Scientist: The target is the small ribosomal subunit protein bS6 from Actinomycetota, and the binder is a nanobody.

Target sequence: MRHYEIMVILDSSLEERTVAPSLDTYLNVIRTAGGSVEKTDVWGRRRLAYEIDKKTEGIYAVIDLQATPAAVAELDRQLRLNESVLRTKVIRPEVR

Starting nanobody: QVQLQESGGGLVQPGGSLRLSCAASGFTISNYPMSWVRQAPGEGREWVSTITIYSGTTYYADSVKGRFTIARDNVKNTLYLLMDSLKSDDTAVYYCARINAGPFRFDYWGQGTQVTVSS

Predicted starting complex, target first:
Amino acid sequence: MRHYEIMVILDSSLEERTVAPSLDTYLNVIRTAGGSVEKTDVWGRRRLAYEIDKKTEGIYAVIDLQATPAAVAELDRQLRLNESVLRTKVIRPEVR
Amino acid sequence: QVQLQESGGGLVQPGGSLRLSCAASGFTISNYPMSWVRQAPGEGREWVSTITIYSGTTYYADSVKGRFTIARDNVKNTLYLLMDSLKSDDTAVYYCARINAGPFRFDYWGQGTQVTVSS
């Protein structure tokens, strides 16, 4: 198991209060592979540094995980299939 | 046909307790995240609590943390809100709502149950 962060940028028109619970549904991929979800942090609407799909803002969420590389890849794949997900970024923070 | 029916509201004194119920039909309650949302007279909706599909993950508004507990009974297909240490600010109509993770939105709502905390 390794520590991962995944940043998810979602369509800004979504209900912010549904974001964390809906993301938790996707995170079952992590749990069934023996991983854990450490934190889901919804940052709210932010202006994008650059336009994505003609959008200038999105809802940002950052998820801290303990997971295998394979489980994270599958989670990323499933998220990217959702049309409300504008972008994902998988990050491996330095071990500290 | 998806339906949500709230019950268990009423008049209670400050410091009192209530248990709200939300009976679900037309779907299995454990397959969806479920929320309680309240609306006081003349105010907008205020989110209260959410329980996720995977038990052990619950969310609470800061105004109710430590006083309210969301729970689910999968056998009875029913969502609960256990409310302790009630305050006059908790007076509202309480709705249960289902979250659809596909579109990231509330897709079905109950008709509400009134909670009144008289000071």

Where do they meet?

Colleague: Along the target's helical stretch from R17 to R31, with strand residue L10 and loop residues L14, E15, N82 and S84 nearby. Numbering is sequential along each chain, not an antibody scheme. Every structure and outcome here is computed, not measured.

Scientist: Is the interaction likely to be reinforced by P103→Y, in the binder's CDR3?

Colleague: Yes, it is predicted to be reinforced, and this becomes the best design so far. Proline and tyrosine both only graze target L14, so the contacts don't explain the gain.

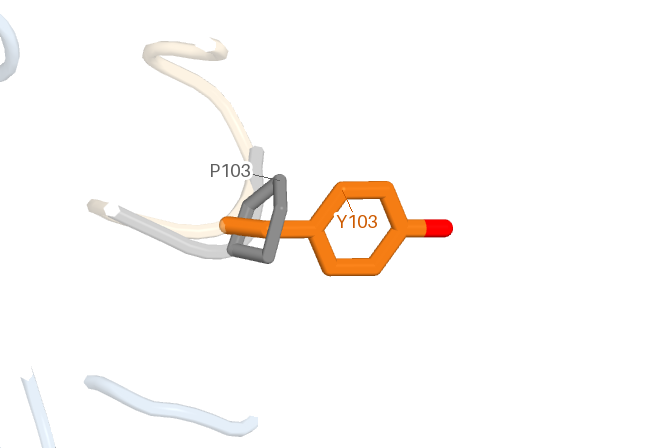
P103→Y, with no target residue near enough to draw; close-ups show old side chains in gray, new ones in orange and target residues in blue. The close-ups each come from a single predicted structure, whose polar contacts are dashed; the description keeps to bonds found in a majority of the models.

Scientist: Building on that, which way does F104→S shift affinity?

Colleague: Sharply downward in the prediction, so F104 stays. This CDR3 ring lies against target L10, L14, V19, S22, L23 and S84, a largely hydrophobic pocket. Serine keeps the backbone hydrogen bond to target T18 and adds a hydrogen bond to S22, but packs only against L14. The new bond apparently cannot repay the lost packing.

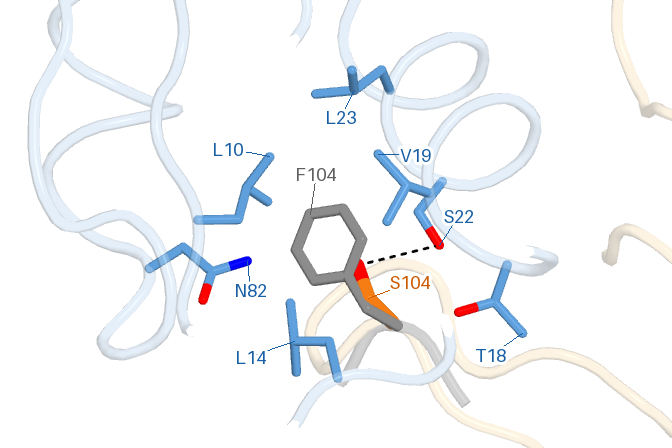
F104→S among target L10, L14, T18, V19, S22, L23 and N82.

Scientist: What would you expect from S55→Y with R105→Y?

Colleague: Expect weaker binding; neither is kept. In CDR2, tyrosine loses the serine's faint contact with target D24 and R31. In CDR3, the arginine skims target E15 and T18, while its replacement makes a backbone hydrogen bond to T18. The pair loses despite that bond, and either swap could be responsible.

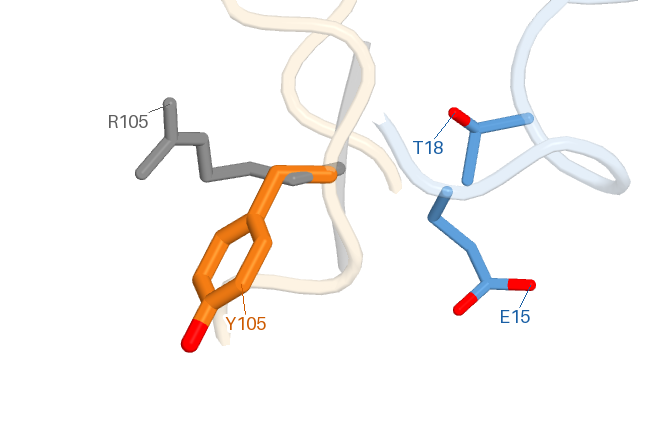
R105→Y beside target E15 and T18.

Scientist: Good or bad for binding: Y54→F with I99→M?

Colleague: Very bad, as modelled. Without its hydroxyl, the CDR2 ring still meets target N28 and R31 but leaves T25. Methionine in CDR3 covers target T18 and P21 as isoleucine does, and binder F104 picks up target Y26. The hydroxyl may suit that polar helix face, or the stiffer isoleucine may fit better; this round can't separate them.

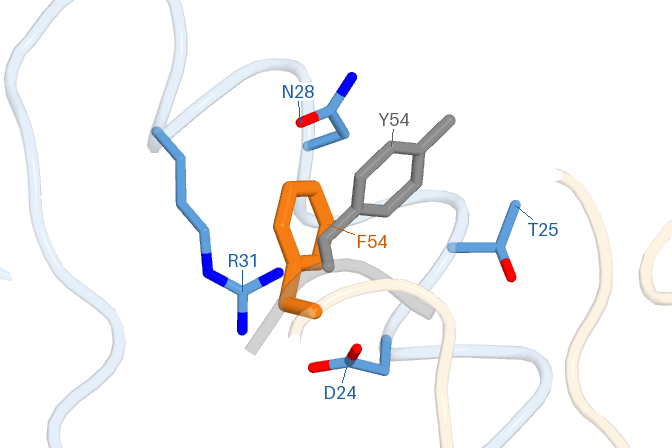
Y54→F near target D24, T25, N28 and R31.

Scientist: True or false: I29→V strengthens binding.

Colleague: False; predicted binding is essentially unchanged, so I29 remains. Neither side chain at this CDR1 position has a lasting contact with the target, which may be why trimming a carbon goes unnoticed.

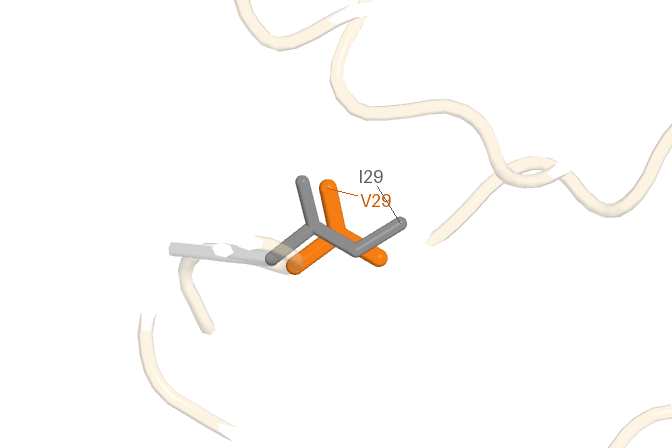
I29→V, with no target residue close enough to show.

Scientist: Does F106→Y weaken binding?

Colleague: No, computed binding looks unaffected, and F106 is retained. Either ring rests on target E15 and T18 from CDR3, and the added hydroxyl finds no new partner.

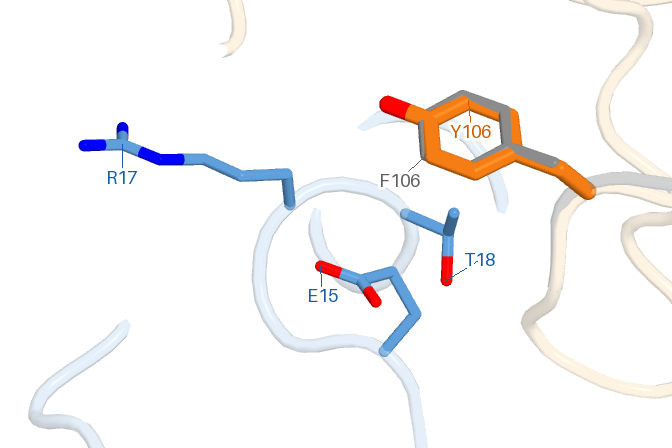
F106→Y beside target E15, R17 and T18.

Scientist: Are I53→S and F104→H together likely to reinforce the interaction?

Colleague: No, they are predicted to undermine it badly. Beforehand, I53 in CDR2 brushes target D24 and T25, and F104 fills the pocket. Afterwards the nanobody cannot be placed reliably, so there are no new contacts to read. I suspect the more polar histidine, but this pair doesn't isolate it.

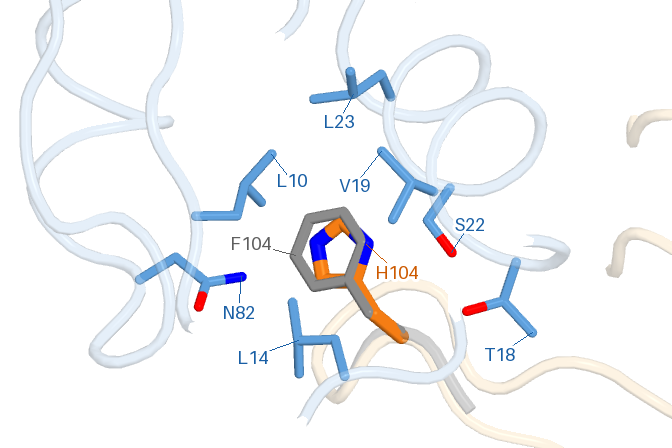
F104→H among target L10, L14, T18, V19, S22, L23 and N82.

Scientist: In which direction does Y103→R move affinity?

Colleague: Upward; predicted affinity rises, and R103 joins the best design so far. Like tyrosine, arginine hardly reaches target L14. Its positive charge might complement acidic target residues such as E15, but no salt bridge appears, so the cause stays open.

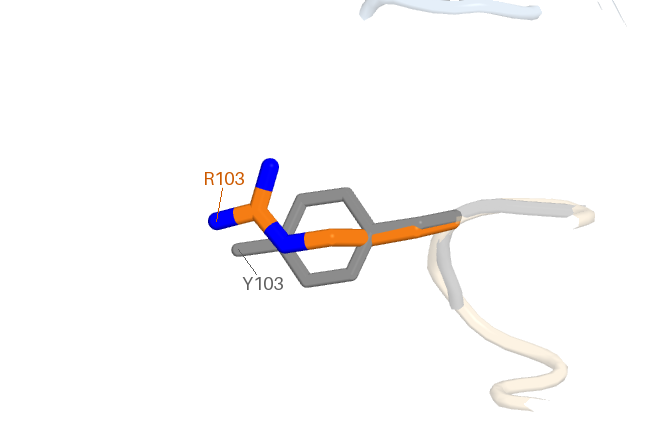
Y103→R, with no target residue within drawing range.

Scientist: And what should I expect from F104→R?

Colleague: Expect much weaker binding. Phenylalanine has its pocket contacts, its backbone bond to target T18 and now a backbone-to-backbone hydrogen bond with target E15. With arginine, no dependable binding arrangement emerges. Burying a charge among leucines and valine is probably too costly.

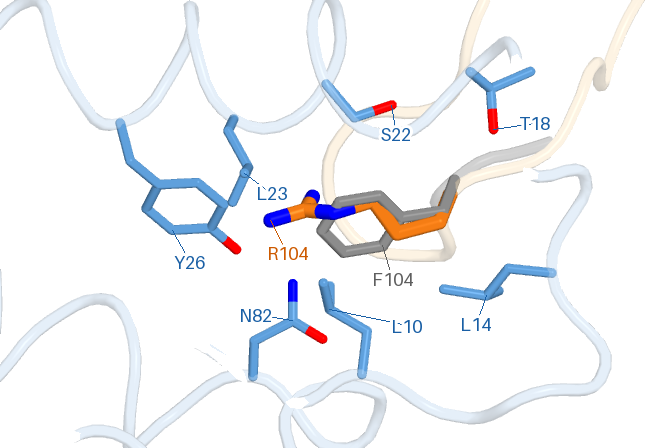
F104→R among target L10, L14, T18, S22, L23, Y26 and N82.

Scientist: With R103 in place, is F106→Y good or bad?

Colleague: Neither, by the prediction, so it isn't adopted. Tyrosine again reproduces the phenylalanine's packing against target E15 and T18, suggesting that the shared ring does the work.

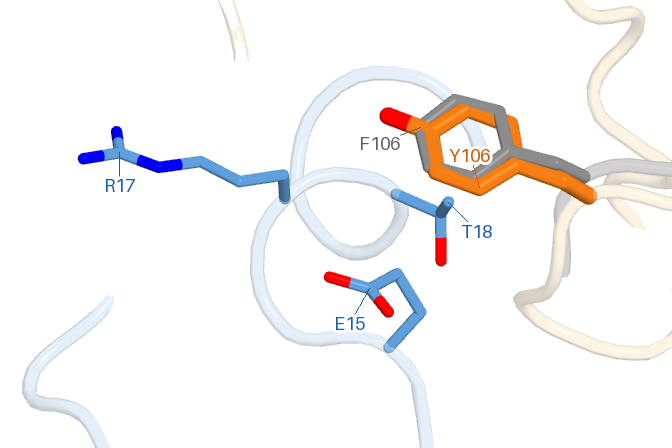
F106→Y next to target E15, R17 and T18.

Scientist: True or false: A101→S with F104→L strengthens binding.

Colleague: False; modelled binding gets weaker. Serine in CDR3 keeps alanine's contacts with target S22 and T25 and adds a hydrogen bond to T25. Leucine still reaches target L10, L14, V19 and S22, but loses L23, S84 and the backbone bond with E15. A smaller hydrophobic side chain plausibly fills the pocket only partly, though the serine's share is unknown.

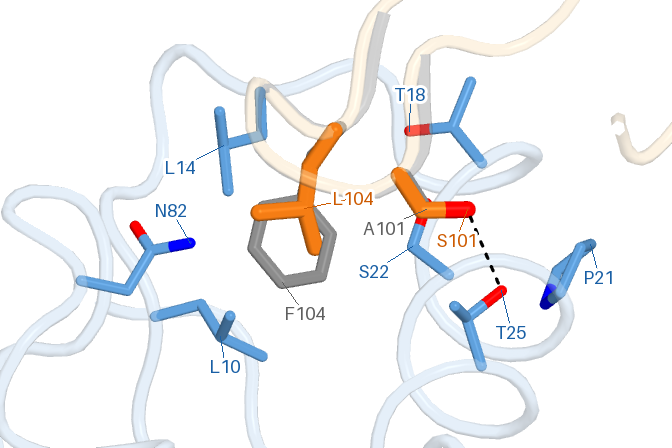
F104→L and A101→S with target L10, L14, T18, P21, S22, T25 and N82.

Scientist: Does Y54→W with F106→N weaken binding?

Colleague: Yes, greatly, according to the prediction. Tryptophan holds target N28 and R31 but gives up T25. Asparagine trades ring packing on target E15 and T18 for a hydrogen bond to E15, and binder F104 loses target S84. A surface hydrogen bond competes with water and may be poor compensation, but either swap could drive the loss.

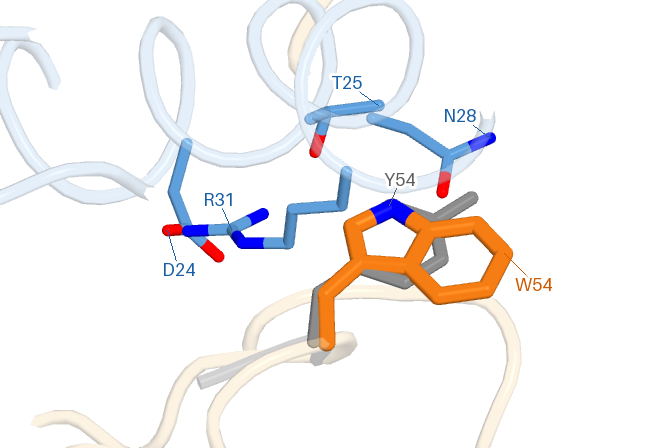
Y54→W near target D24, T25, N28 and R31.

Scientist: Is F104→H on its own likely to reinforce the interaction?

Colleague: No, the computed interaction is severely undermined. Histidine preserves the backbone bonds with target E15 and T18 and still touches L10, L14 and S22, but not V19, L23 or S84. A flat ring alone seems insufficient; the pocket appears to want phenylalanine's size and nonpolar surface.

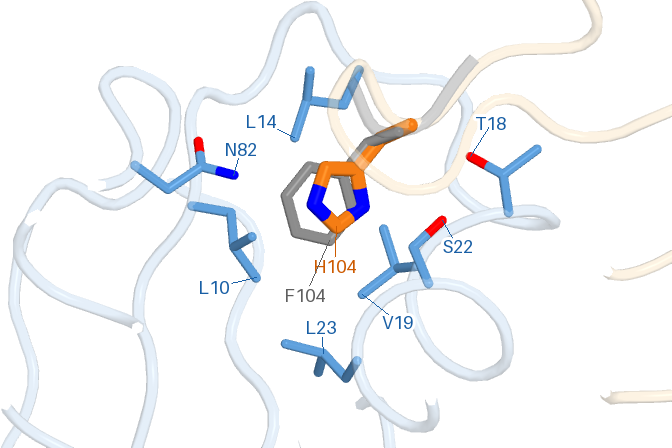
F104→H with target L10, L14, T18, V19, S22, L23 and N82.

Scientist: Which way does affinity go with S55→G and G102→P?

Colleague: Upward, as predicted by the model, and both enter the best design so far. Glycine drops the serine's marginal contact with target D24 and R31, while proline in CDR3 keeps the backbone hydrogen bond to target N82. Binder A101 gains a backbone bond to target S22, and binder Y54 leaves target R31. Proline may stiffen the loop in a useful shape, but the credit belongs to the pair.

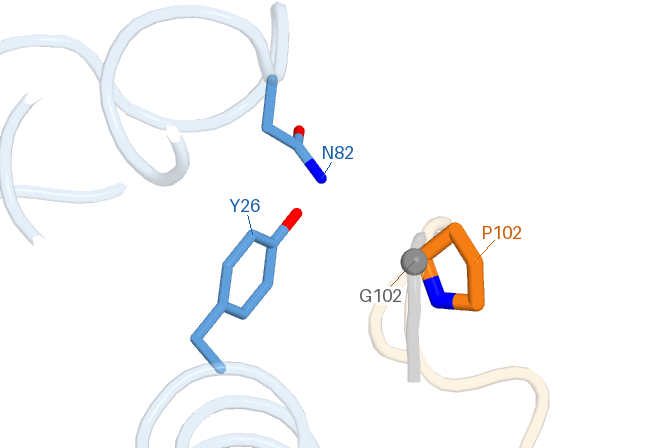
G102→P beside target Y26 and N82.

Scientist: What would you expect if Y59→N and A101→L are applied to that design?

Colleague: Expect far weaker binding. Y59 in CDR2 leans on target A20, whereas asparagine has no stable contact. Leucine touches target S22 and T25 but lacks alanine's backbone bond to S22. Its bulk may displace the loop, the lost tyrosine packing may matter, or both.

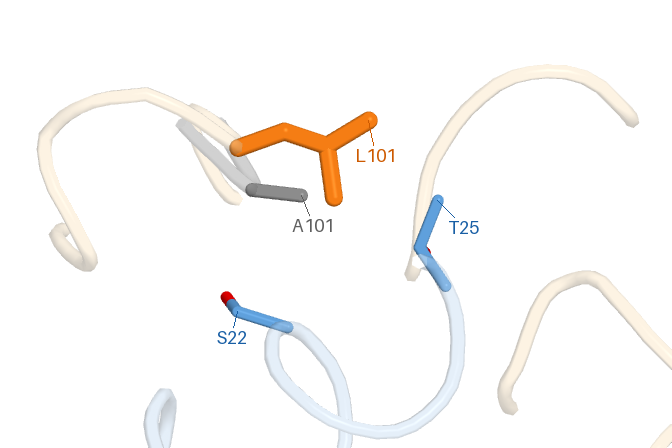
A101→L beside target S22 and T25.

Scientist: Good or bad: N100→T?

Colleague: Bad, with a large predicted loss. Either residue only skims target S22, but its CDR3 neighbours change: A101 loses its backbone bond to target S22, and F104 its bond with target E15. Binder Y54 regains target R31, without rescuing the design. I infer that asparagine supports a loop shape that branched threonine disturbs.

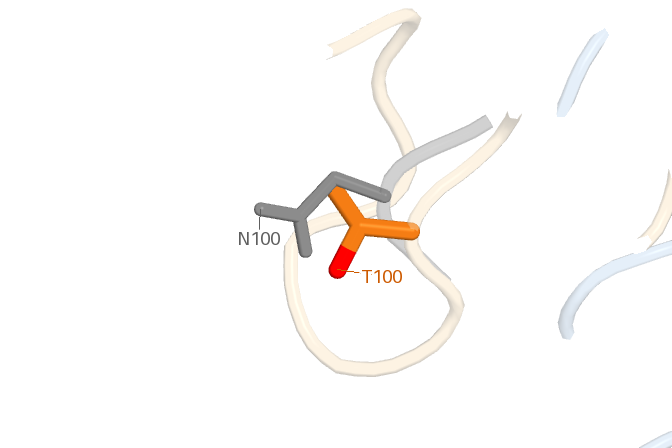
N100→T, with no target residue near enough to appear.

Scientist: True or false: Y59→M with F104→Q strengthens binding.

Colleague: False; predicted binding gets much weaker. Methionine keeps target A20 and adds P21, and binder I53 settles against target T25. Glutamine retains the backbone bonds with target E15 and T18, but its packing shrinks to L14 and S22. A polar amide in that pocket is the likelier culprit, judging by the single swaps there.

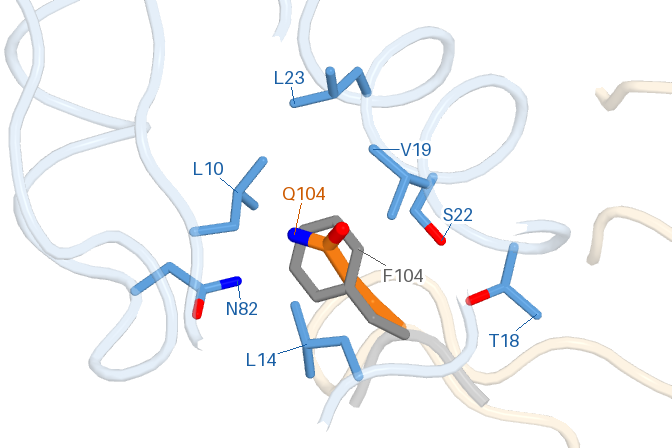
F104→Q among target L10, L14, T18, V19, S22, L23 and N82.

Scientist: Does F104→H with R105→S weaken binding?

Colleague: Yes, by a wide margin in the prediction. Serine keeps the backbone bond to target T18 that R105 makes in this design, while histidine loses target V19 and S84. Histidine alone is already very costly, so this round says little about serine.

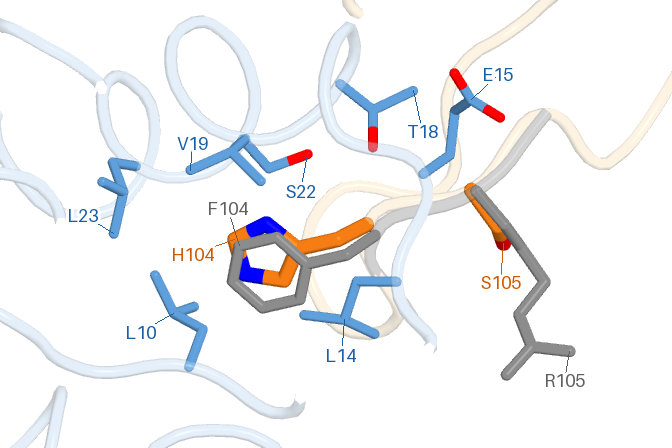
F104→H and R105→S with target L10, L14, E15, T18, V19, S22 and L23.

Scientist: With G55 and P102 present, is F106→Y likely to reinforce the interaction?

Colleague: No, the modelled interaction is left about as it is, and F106 stays. Both rings still lie on target E15 and T18, so the hydroxyl again seems tolerated but unhelpful.

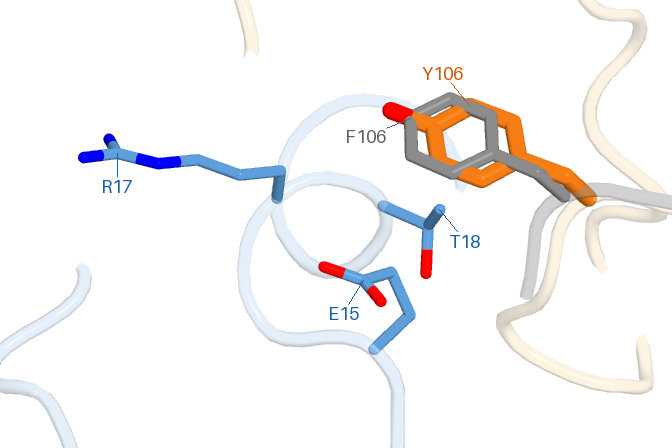
F106→Y alongside target E15, R17 and T18.

Scientist: Which design comes out best overall?

Colleague: The one carrying S55→G, G102→P and P103→R. It is predicted to bind far better than the start, with a confidently modelled interface.

Final nanobody: QVQLQESGGGLVQPGGSLRLSCAASGFTISNYPMSWVRQAPGEGREWVSTITIYGGTTYYADSVKGRFTIARDNVKNTLYLLMDSLKSDDTAVYYCARINAPRFRFDYWGQGTQVTVSS

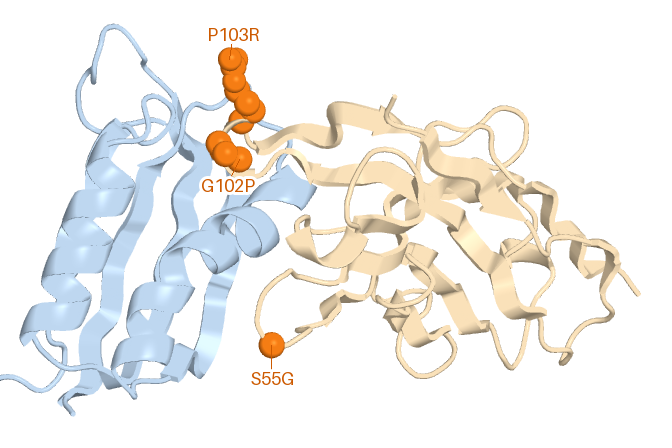
The final complex, with the target pale blue, the binder pale orange and side chains that differ from the start as orange spheres.

Scientist: So what does this target want from a binder?

Colleague: Above all, the predictions favor phenylalanine at binder position 104, filling the pocket around target L10, L14, V19 and L23. Around it, they favor a CDR3 that makes backbone hydrogen bonds to target E15, T18, S22 and N82, with asparagine at 100, arginine at 103 and probably a small alanine at 101. Proline at 102 is favored together with glycine at 55, and position 106 takes phenylalanine or tyrosine.

Along the helix, binder P33, T50, T52 and I99 surround target P21, and binder W47 meets target R17. Binder Y54 covers target T25 and N28, and binder Y59 covers target A20. Keeping those tyrosines and I99 looks prudent, though the evidence comes only from paired swaps.

The predictions argue against small, polar or charged side chains at 104, against trading ring packing for a hydrogen bond, and against assuming that a residue with little target contact is free to change.